A nanobody against a DUF4325 domain

How does a binder cover a greasy surface that is studded with positive charge? That is the problem at this site on a DUF4325 domain-containing protein from Caldicellulosiruptor, where helices and a strand mix hydrophobic side chains with lysines. Every structure and outcome here is computed, and none has been tested by experiment.

The target sequence: MIKLSEFGSIVCSRKNGEIVREKILEEIKNGNIVEINFEGVEMINHSFADEAFGKLLYDLPVDVFKNRIKFIKANDDVKGIIKMAIAERYRLIEEEKKIAV

The starting nanobody: QVQLQESGGGLVQAGGSLRLSCAASGRTFDMLNMGWFRQAPGKEREFVATVKSDGSRTVYADFVKGRFTLSRDNAKNMVYLQMNSLKPEDTAVYYCGAGWDVDFDRSERDFDYWGQGTQVTVSS

Co-folded model of the target and the binder:
């Protein structure tokens, strides 16, 4: 389990996003299902969410992302920001495939 | 961003069948859970069925009781709801819905995009 309240109640930096992403990737490499616990987190921003979660789409197959990563206890605002970050990065990756030879 | 268009609604006799279709726009279909809700006059919109983005899991509302079958065709960006043994209480506007396939608590019915709806009317 990765407990994001350890970064504070407001989590906004890409540096912290990179740390979280690396922890997730290590757990996945070890064969684990990763629970990301947002209890006590009031706010995140798009930059953190993209760095931590959106960019996982470069390193993980989509099936692994969907089935091995669980977001628990996120409030509605945090959930919306995570969805938007993942959606925006996924669209970017699909556009990159469209123009690649 | 994602646009959804339903078709296949209409008038049918009780005991009959209809097949609803939903066409989705865009290149993100394989990251979208897809499903159907319905809304009868004077009632709140209610869950009918959902299928995961990869087709690995399908969930039906209890009232379906094997009468409806939800399927998806990712090559064509289509979702289908085959409705058999229709009853007058199935009369409603049926809405196609889509939600990002991200594993949140109780997220299977979290749709981010909706179609315009298609009327299904079942006469006795």
């Amino acid at each position: 389990m990765i407990k994001l309240s350890e970064f504070g109640s407001i989590v906004c930096s890409r540096k912290n996003g990179e740390i979280v992403r690396e922890k997730i990737l290590e757990e996945i490499k070890n064969g684990n299902i990763v629970e990301i616990n947002f209890e006590g987190v009031e706010m995140i921003n798009h930059s953190f969410a993209d760095e931590a979660f959106g960019k996982l789409l470069y390193d993980l197959p989509v099936d692994v992302f969907k089935n091995r990563i669980k977001f628990i206890k996120a409030n509605d605002d945090v959930k919306g920001i995570i969805k938007m970050a993942i959606a925006e990065r996924y669209r970017l990756i699909e556009e990159e495939k469209k123009i690649a030879v | 961003q994602v646009q959804l268009q339903e078709s296949g609604g209409g008038l049918v006799q009780a005991g009959g069948s209809l097949r609803l279709s939903c066409a989705a726009s865009g290149r993100t279909f394989d990251m979208l859970n897809m499903g159907w809700f319905r809304q009868a006059p004077g009632k709140e919109r209610e869950f009918v069925a959902t299928v995961k983005s990869d087709g690995s899991r399908t969930v039906y509302a209890d009232f379906v009781k094997g009468r409806f079958t939800l399927s998806r065709d990712n090559a064509k960006n289509m979702v289908y709801l085959q409705m058999n043994s229709l009853k007058p209480e199935d009369t409603a506007v049926y809405y196609c819905g889509a939600g990002w396939d991200v594993d949140f608590d109780r997220s299977e019915r979290d749709f981010d995009y909706w179609g315009q709806g298609t009327q299904v009317t079942v006469s006795s």

Numbering runs sequentially along each chain, with no antibody scheme. The binder's CDR1 lies against target Y90 and K66, while its CDR3 runs along the strand at target F71 and reaches the helix bearing K79 and K83. Each candidate mutates the running best and is compared with it.

We begin with D105E and D110S in CDR3, and the candidate ranks far worse. D105 sits against target I72 and hydrogen-bonds to the backbone of K73, while D110 grazes target K83. No reliable pose emerges for the mutant, so we can only suspect that glutamate overshoots that backbone or that the lost charge matters.

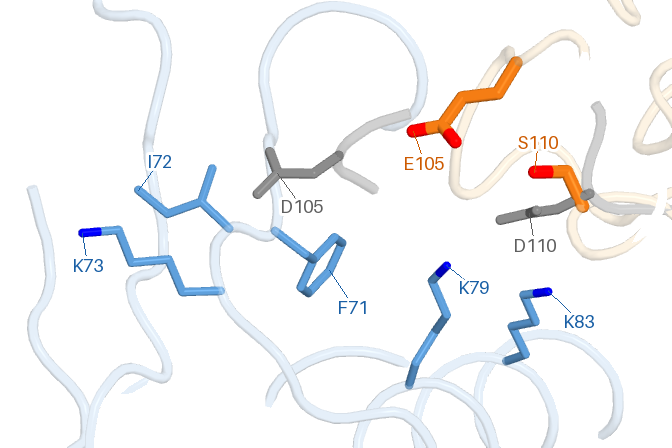
D105E and D110S on the earlier pose near target I72, K73 and K83, with old side chains gray, new ones orange and target residues blue. In every panel, a dashed line is a polar contact in that particular model; the description keeps to bonds found in a majority of the models.

R27I, S53E and D103N together are predicted to bind far worse. They alter a CDR1 contact with target K98, a CDR2 hydrogen bond to target K66 and a CDR3 salt bridge to target K70. The complex cannot be modelled with confidence, and we cannot single out a cause.

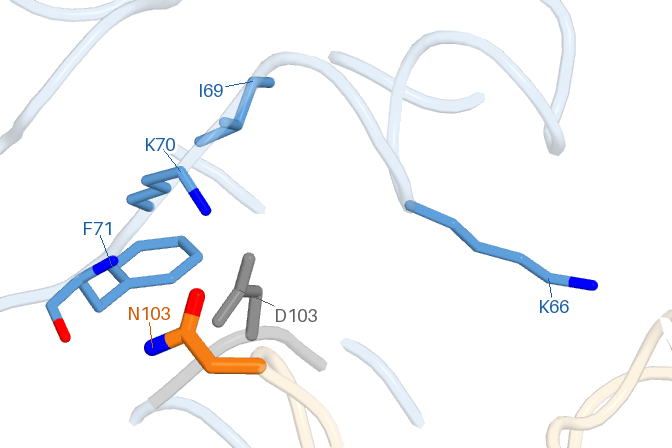
D103N on the earlier pose, near target K70 and F71.

With D54Y and D105K, predicted affinity is far lower. Removing D54 from CDR2 should ease repulsion from target D63, but lysine at 105 brings positive charge toward target K73. That may be the trouble, though there is no dependable pose to check.

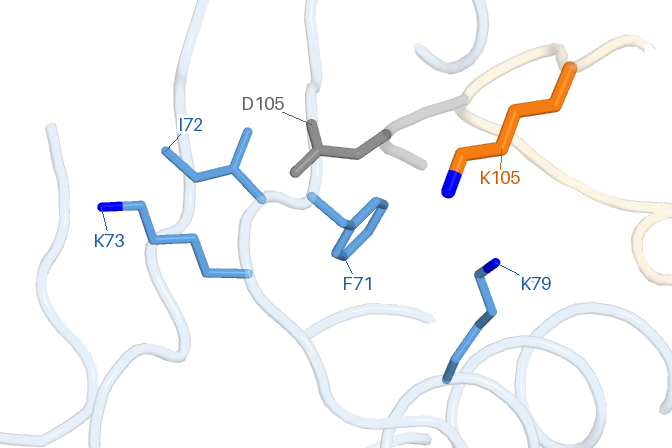
D105K on the earlier pose, near target I72 and K73.

The CDR3 pair W100Y and D101W ranks far worse. W100 rests on target A87 and D101 on target K66. The mutant finds no convincing placement, perhaps because a bulky indole is a poor substitute for a small acid beside a lysine.

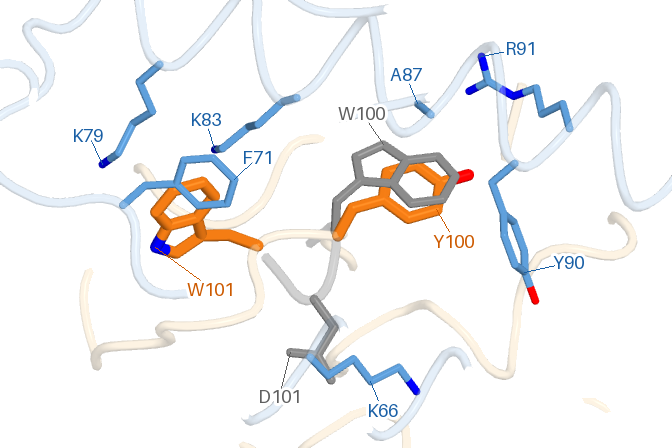
W100Y and D101W on the earlier pose, near target K66 and A87.

D54K, F104Y and D110F give a candidate predicted to bind far worse, with an uncertain pose. F104, in CDR3, nestles among target F71, K79, I82 and K83, where an added hydroxyl could be costly to bury. But two acids disappear as well.

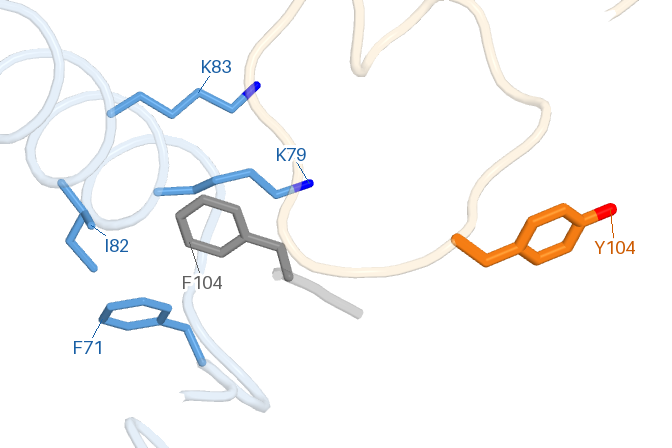
F104Y on the earlier pose, among target F71, K79, I82 and K83.

Next come D30E, D103N and R106N, and this candidate ranks better. E30 keeps its backbone hydrogen bond to target K66 but drops the bond to Y90. N103 gives up the salt bridge to target K70 while retaining backbone pairing with F71, so that charge appears dispensable. Position 106 makes no lasting contact either way, though removing arginine near so many lysines may help. All three are carried forward.

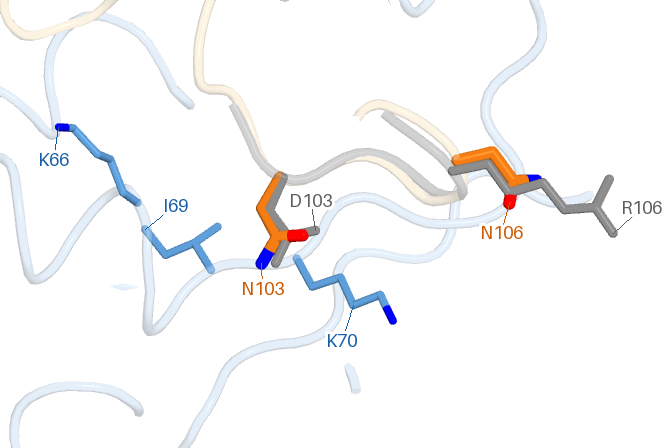
D103N and R106N, with target K66, I69 and K70.

Predicted affinity is far lower with T28G and F104L. Glycine in CDR1 loses target R91 and only skims Y90, while leucine no longer reaches target I82. Both side chains shrink, and thinner packing is the likely cost.

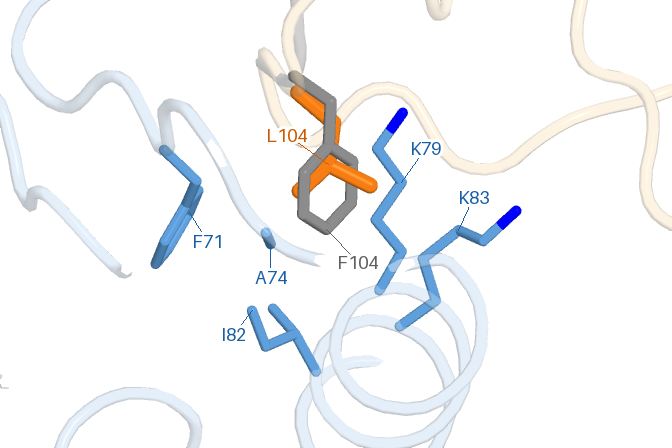
F104L among target F71, K79, I82 and K83.

E30I with F104W ranks worse. I30 keeps the backbone bond to target K66 and leans on Y90, and tryptophan meets the same target residues as phenylalanine. These contacts do not explain the decline.

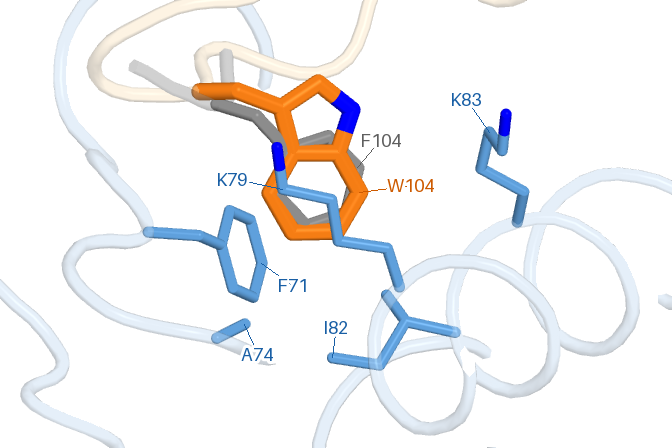
F104W among target F71, K79, I82 and K83.

The CDR1 mutations T28A and M34I are predicted to bind better. Alanine lets go of target R91 but stays on Y90, and position 34 remains off the interface. Nearby, binder R27 gains contact with target Y90 and a backbone hydrogen bond to E94, and binder E30 reaches target V62. The loop seems to settle differently, through either mutation or both, and this becomes the running best.

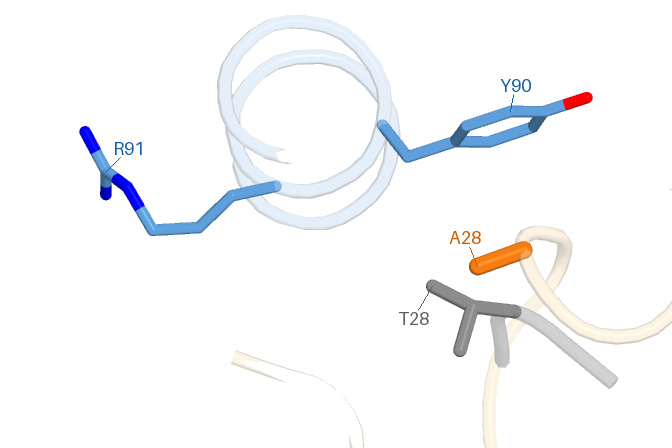
T28A beside target Y90 and R91.

N106T and D110G rank far worse. In the running best, N106 now hydrogen-bonds to target K79 and the backbone of A74, and D110 forms a salt bridge with target K83. Disturbing both polar anchors plausibly explains why no trustworthy pose results.

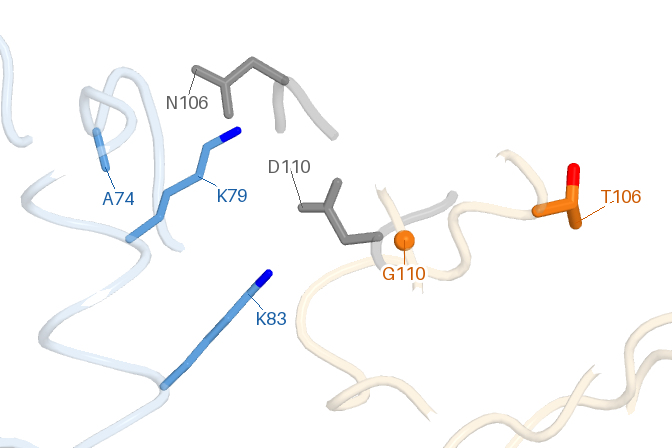
N106T and D110G on the earlier pose, near target A74, K79 and K83.

For E30D with S107R, predicted affinity is far lower. The shorter acid keeps its hydrogen bonds but stops packing against target V62 and Y90, and binder R27 loses its hold on target Y90 and E94. In CDR3, arginine finds no partner where serine brushed target K79. Lost reach and added positive charge could both contribute.

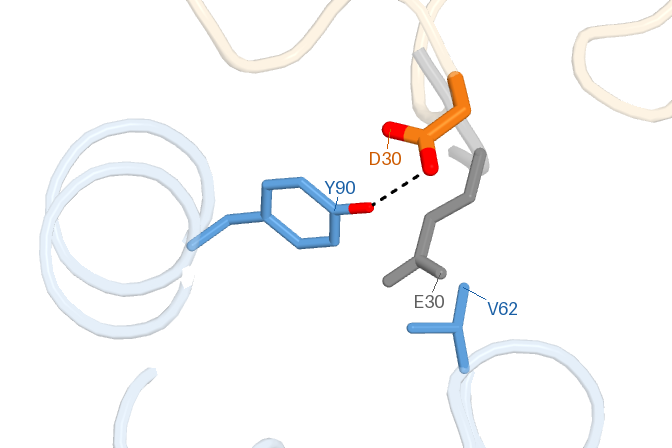
E30D beside target V62 and Y90.

R57D and V102I yield a candidate that ranks better. Isoleucine in CDR3 keeps valine's contact with target F71 and extends to K83. Binder F104 also picks up target A74, and binder S107 bonds to target K79. Position 57 in CDR2 has no stable contact, though its new negative charge may suit this lysine-rich face. We keep both mutations.

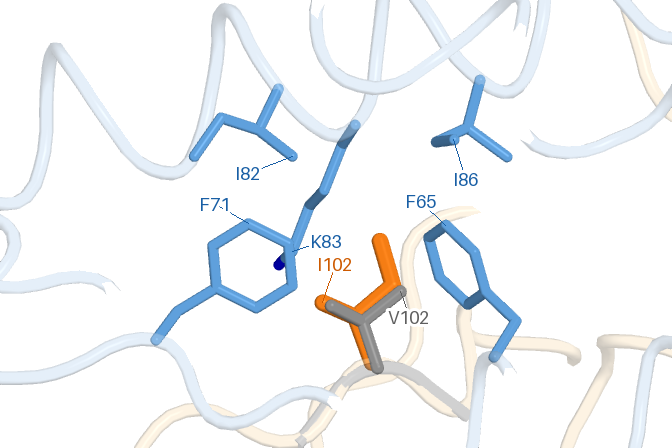
V102I among target F71, I82, K83 and I86.

S53E plus N103Q is predicted to bind far worse. Glutamate touches target K66 without serine's hydrogen bond. Glutamine abandons the backbone pairing with target F71 and bonds instead to K73 and A74, which suggests that CDR3 has slipped along the strand.

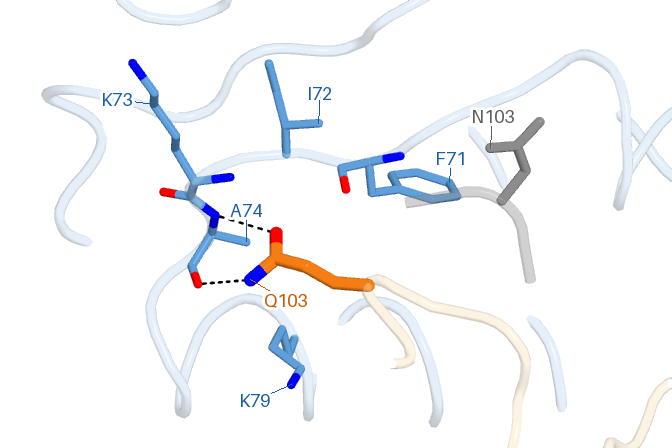
N103Q near target F71, K73 and A74, with the old binder laid onto the new pose.

M31W and F104W rank far worse. In CDR1, M31 lies against target V62, F65, K66 and Y90, and tryptophan adds L57 and I86. W104 trades target A74 for K83. Meanwhile, binder R27 loses target L57 and I93, so the extra bulk may be displacing a useful neighbor.

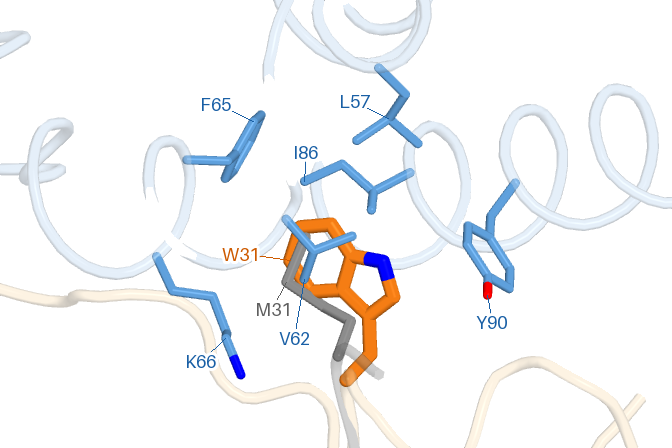
M31W among target L57, V62, F65, K66, I86 and Y90.

Predicted affinity falls far lower with G26D and D101M. The first puts an acid in CDR1 near target E94, and the second removes one beside target K66. Both look electrostatically unfavorable, but the pose is too uncertain to confirm it.

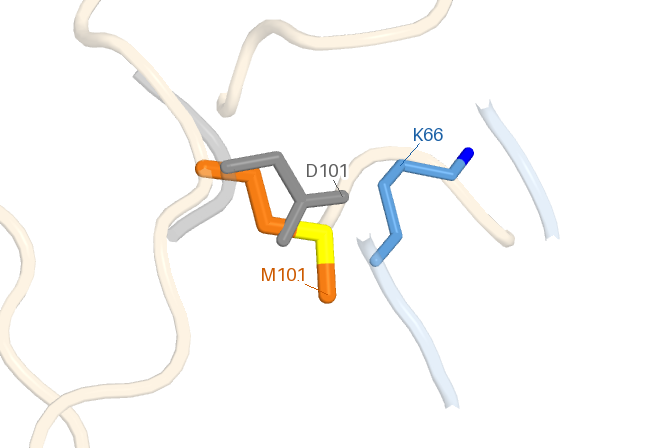
D101M on the earlier pose, beside target K66.

R27G with Y113F is predicted to bind far worse. Glycine forfeits arginine's bonds to target L57 and E94 and its packing on Y90 and I93. Y113, in CDR3, only grazed target A87, so the arginine is probably the greater loss.

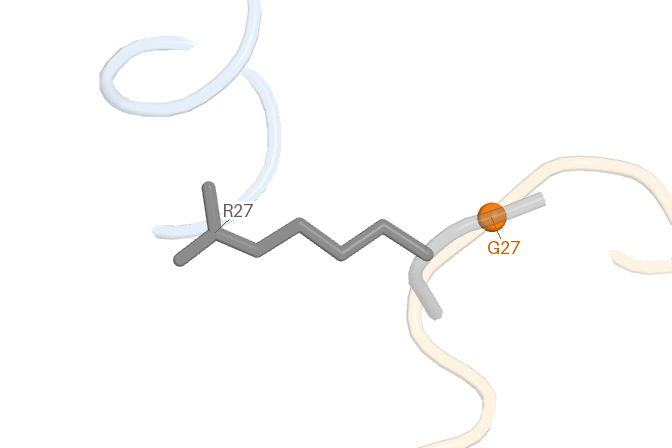
R27G, with the old binder laid onto the new pose and no target residue close enough to draw.

The pair G26Y and A28P ranks far worse. Tyrosine finds no lasting partner, and proline stays on target Y90. Between them, binder R27 comes away from target L57, Y90 and I93, perhaps because the loop's backbone is more constrained.

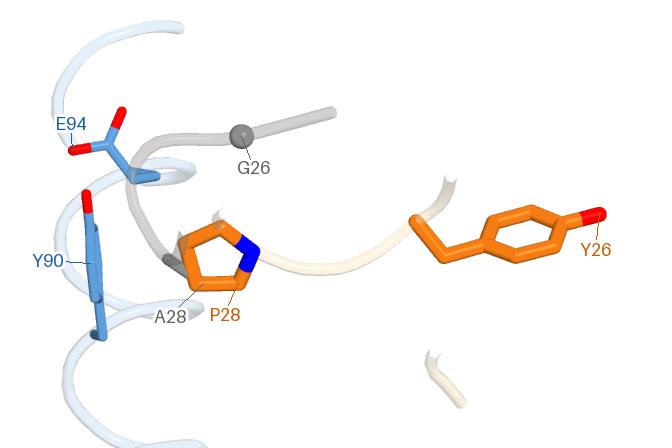
G26Y and A28P near target Y90 and E94.

With N103T and F104M, predicted affinity is lower. Threonine preserves the pairing with target F71 and adds a bond to the backbone of K66. Methionine loses target A74, however, and binder I102 shifts off target F71. A flexible chain may fill this pocket less well than a flat ring.

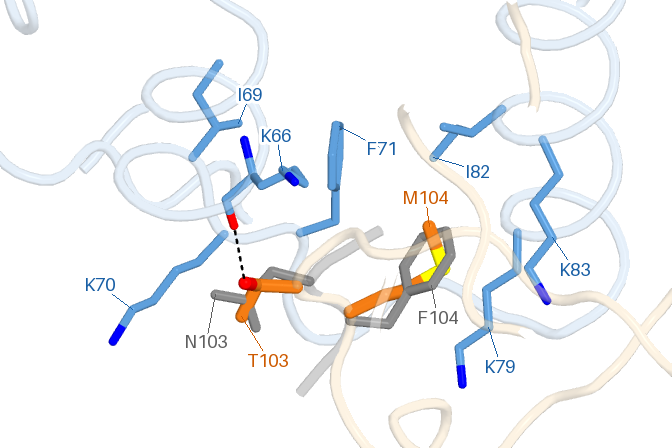
N103T and F104M near target K66, F71, K79 and I82.

The overall best carries T28A, D30E, M34I, R57D, V102I, D103N and R106N. It ranks far better than the start, and its predicted interface is confident.

Its sequence: QVQLQESGGGLVQAGGSLRLSCAASGRAFEMLNIGWFRQAPGKEREFVATVKSDGSDTVYADFVKGRFTLSRDNAKNMVYLQMNSLKPEDTAVYYCGAGWDINFDNSERDFDYWGQGTQVTVSS

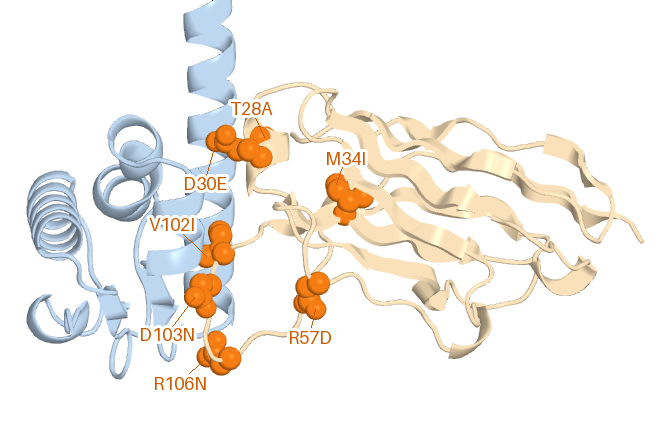
The final complex, with the target pale blue, the binder pale orange and side chains that differ from the start as orange spheres.

So what does this target want? Since mutations always came in groups, each preference is an inference. In CDR3, the predictions favor phenylalanine at 104 against target F71 and I82, isoleucine at 102, and tryptophan at 100 on the target helix from K83 to Y90. They favor short polar residues along the strand, with N103 and D105 pairing with the target backbone at F71. Binder N106 and S107 offer hydrogen bonds to target K79, and binder D110 and D112 balance target K83.

Around target Y90, the predictions favor a CDR1 with a long arginine at 27, a small alanine at 28, glutamate at 30 and methionine at 31. Binder S53 and D101 attend to target K66.

They disfavor new positive charge in CDR3, loss of the acids at 101, 105 and 110, replacement of F104, and bulk or rigidity that unseats R27. Touching more of the target is not enough if it disturbs the contacts already in place.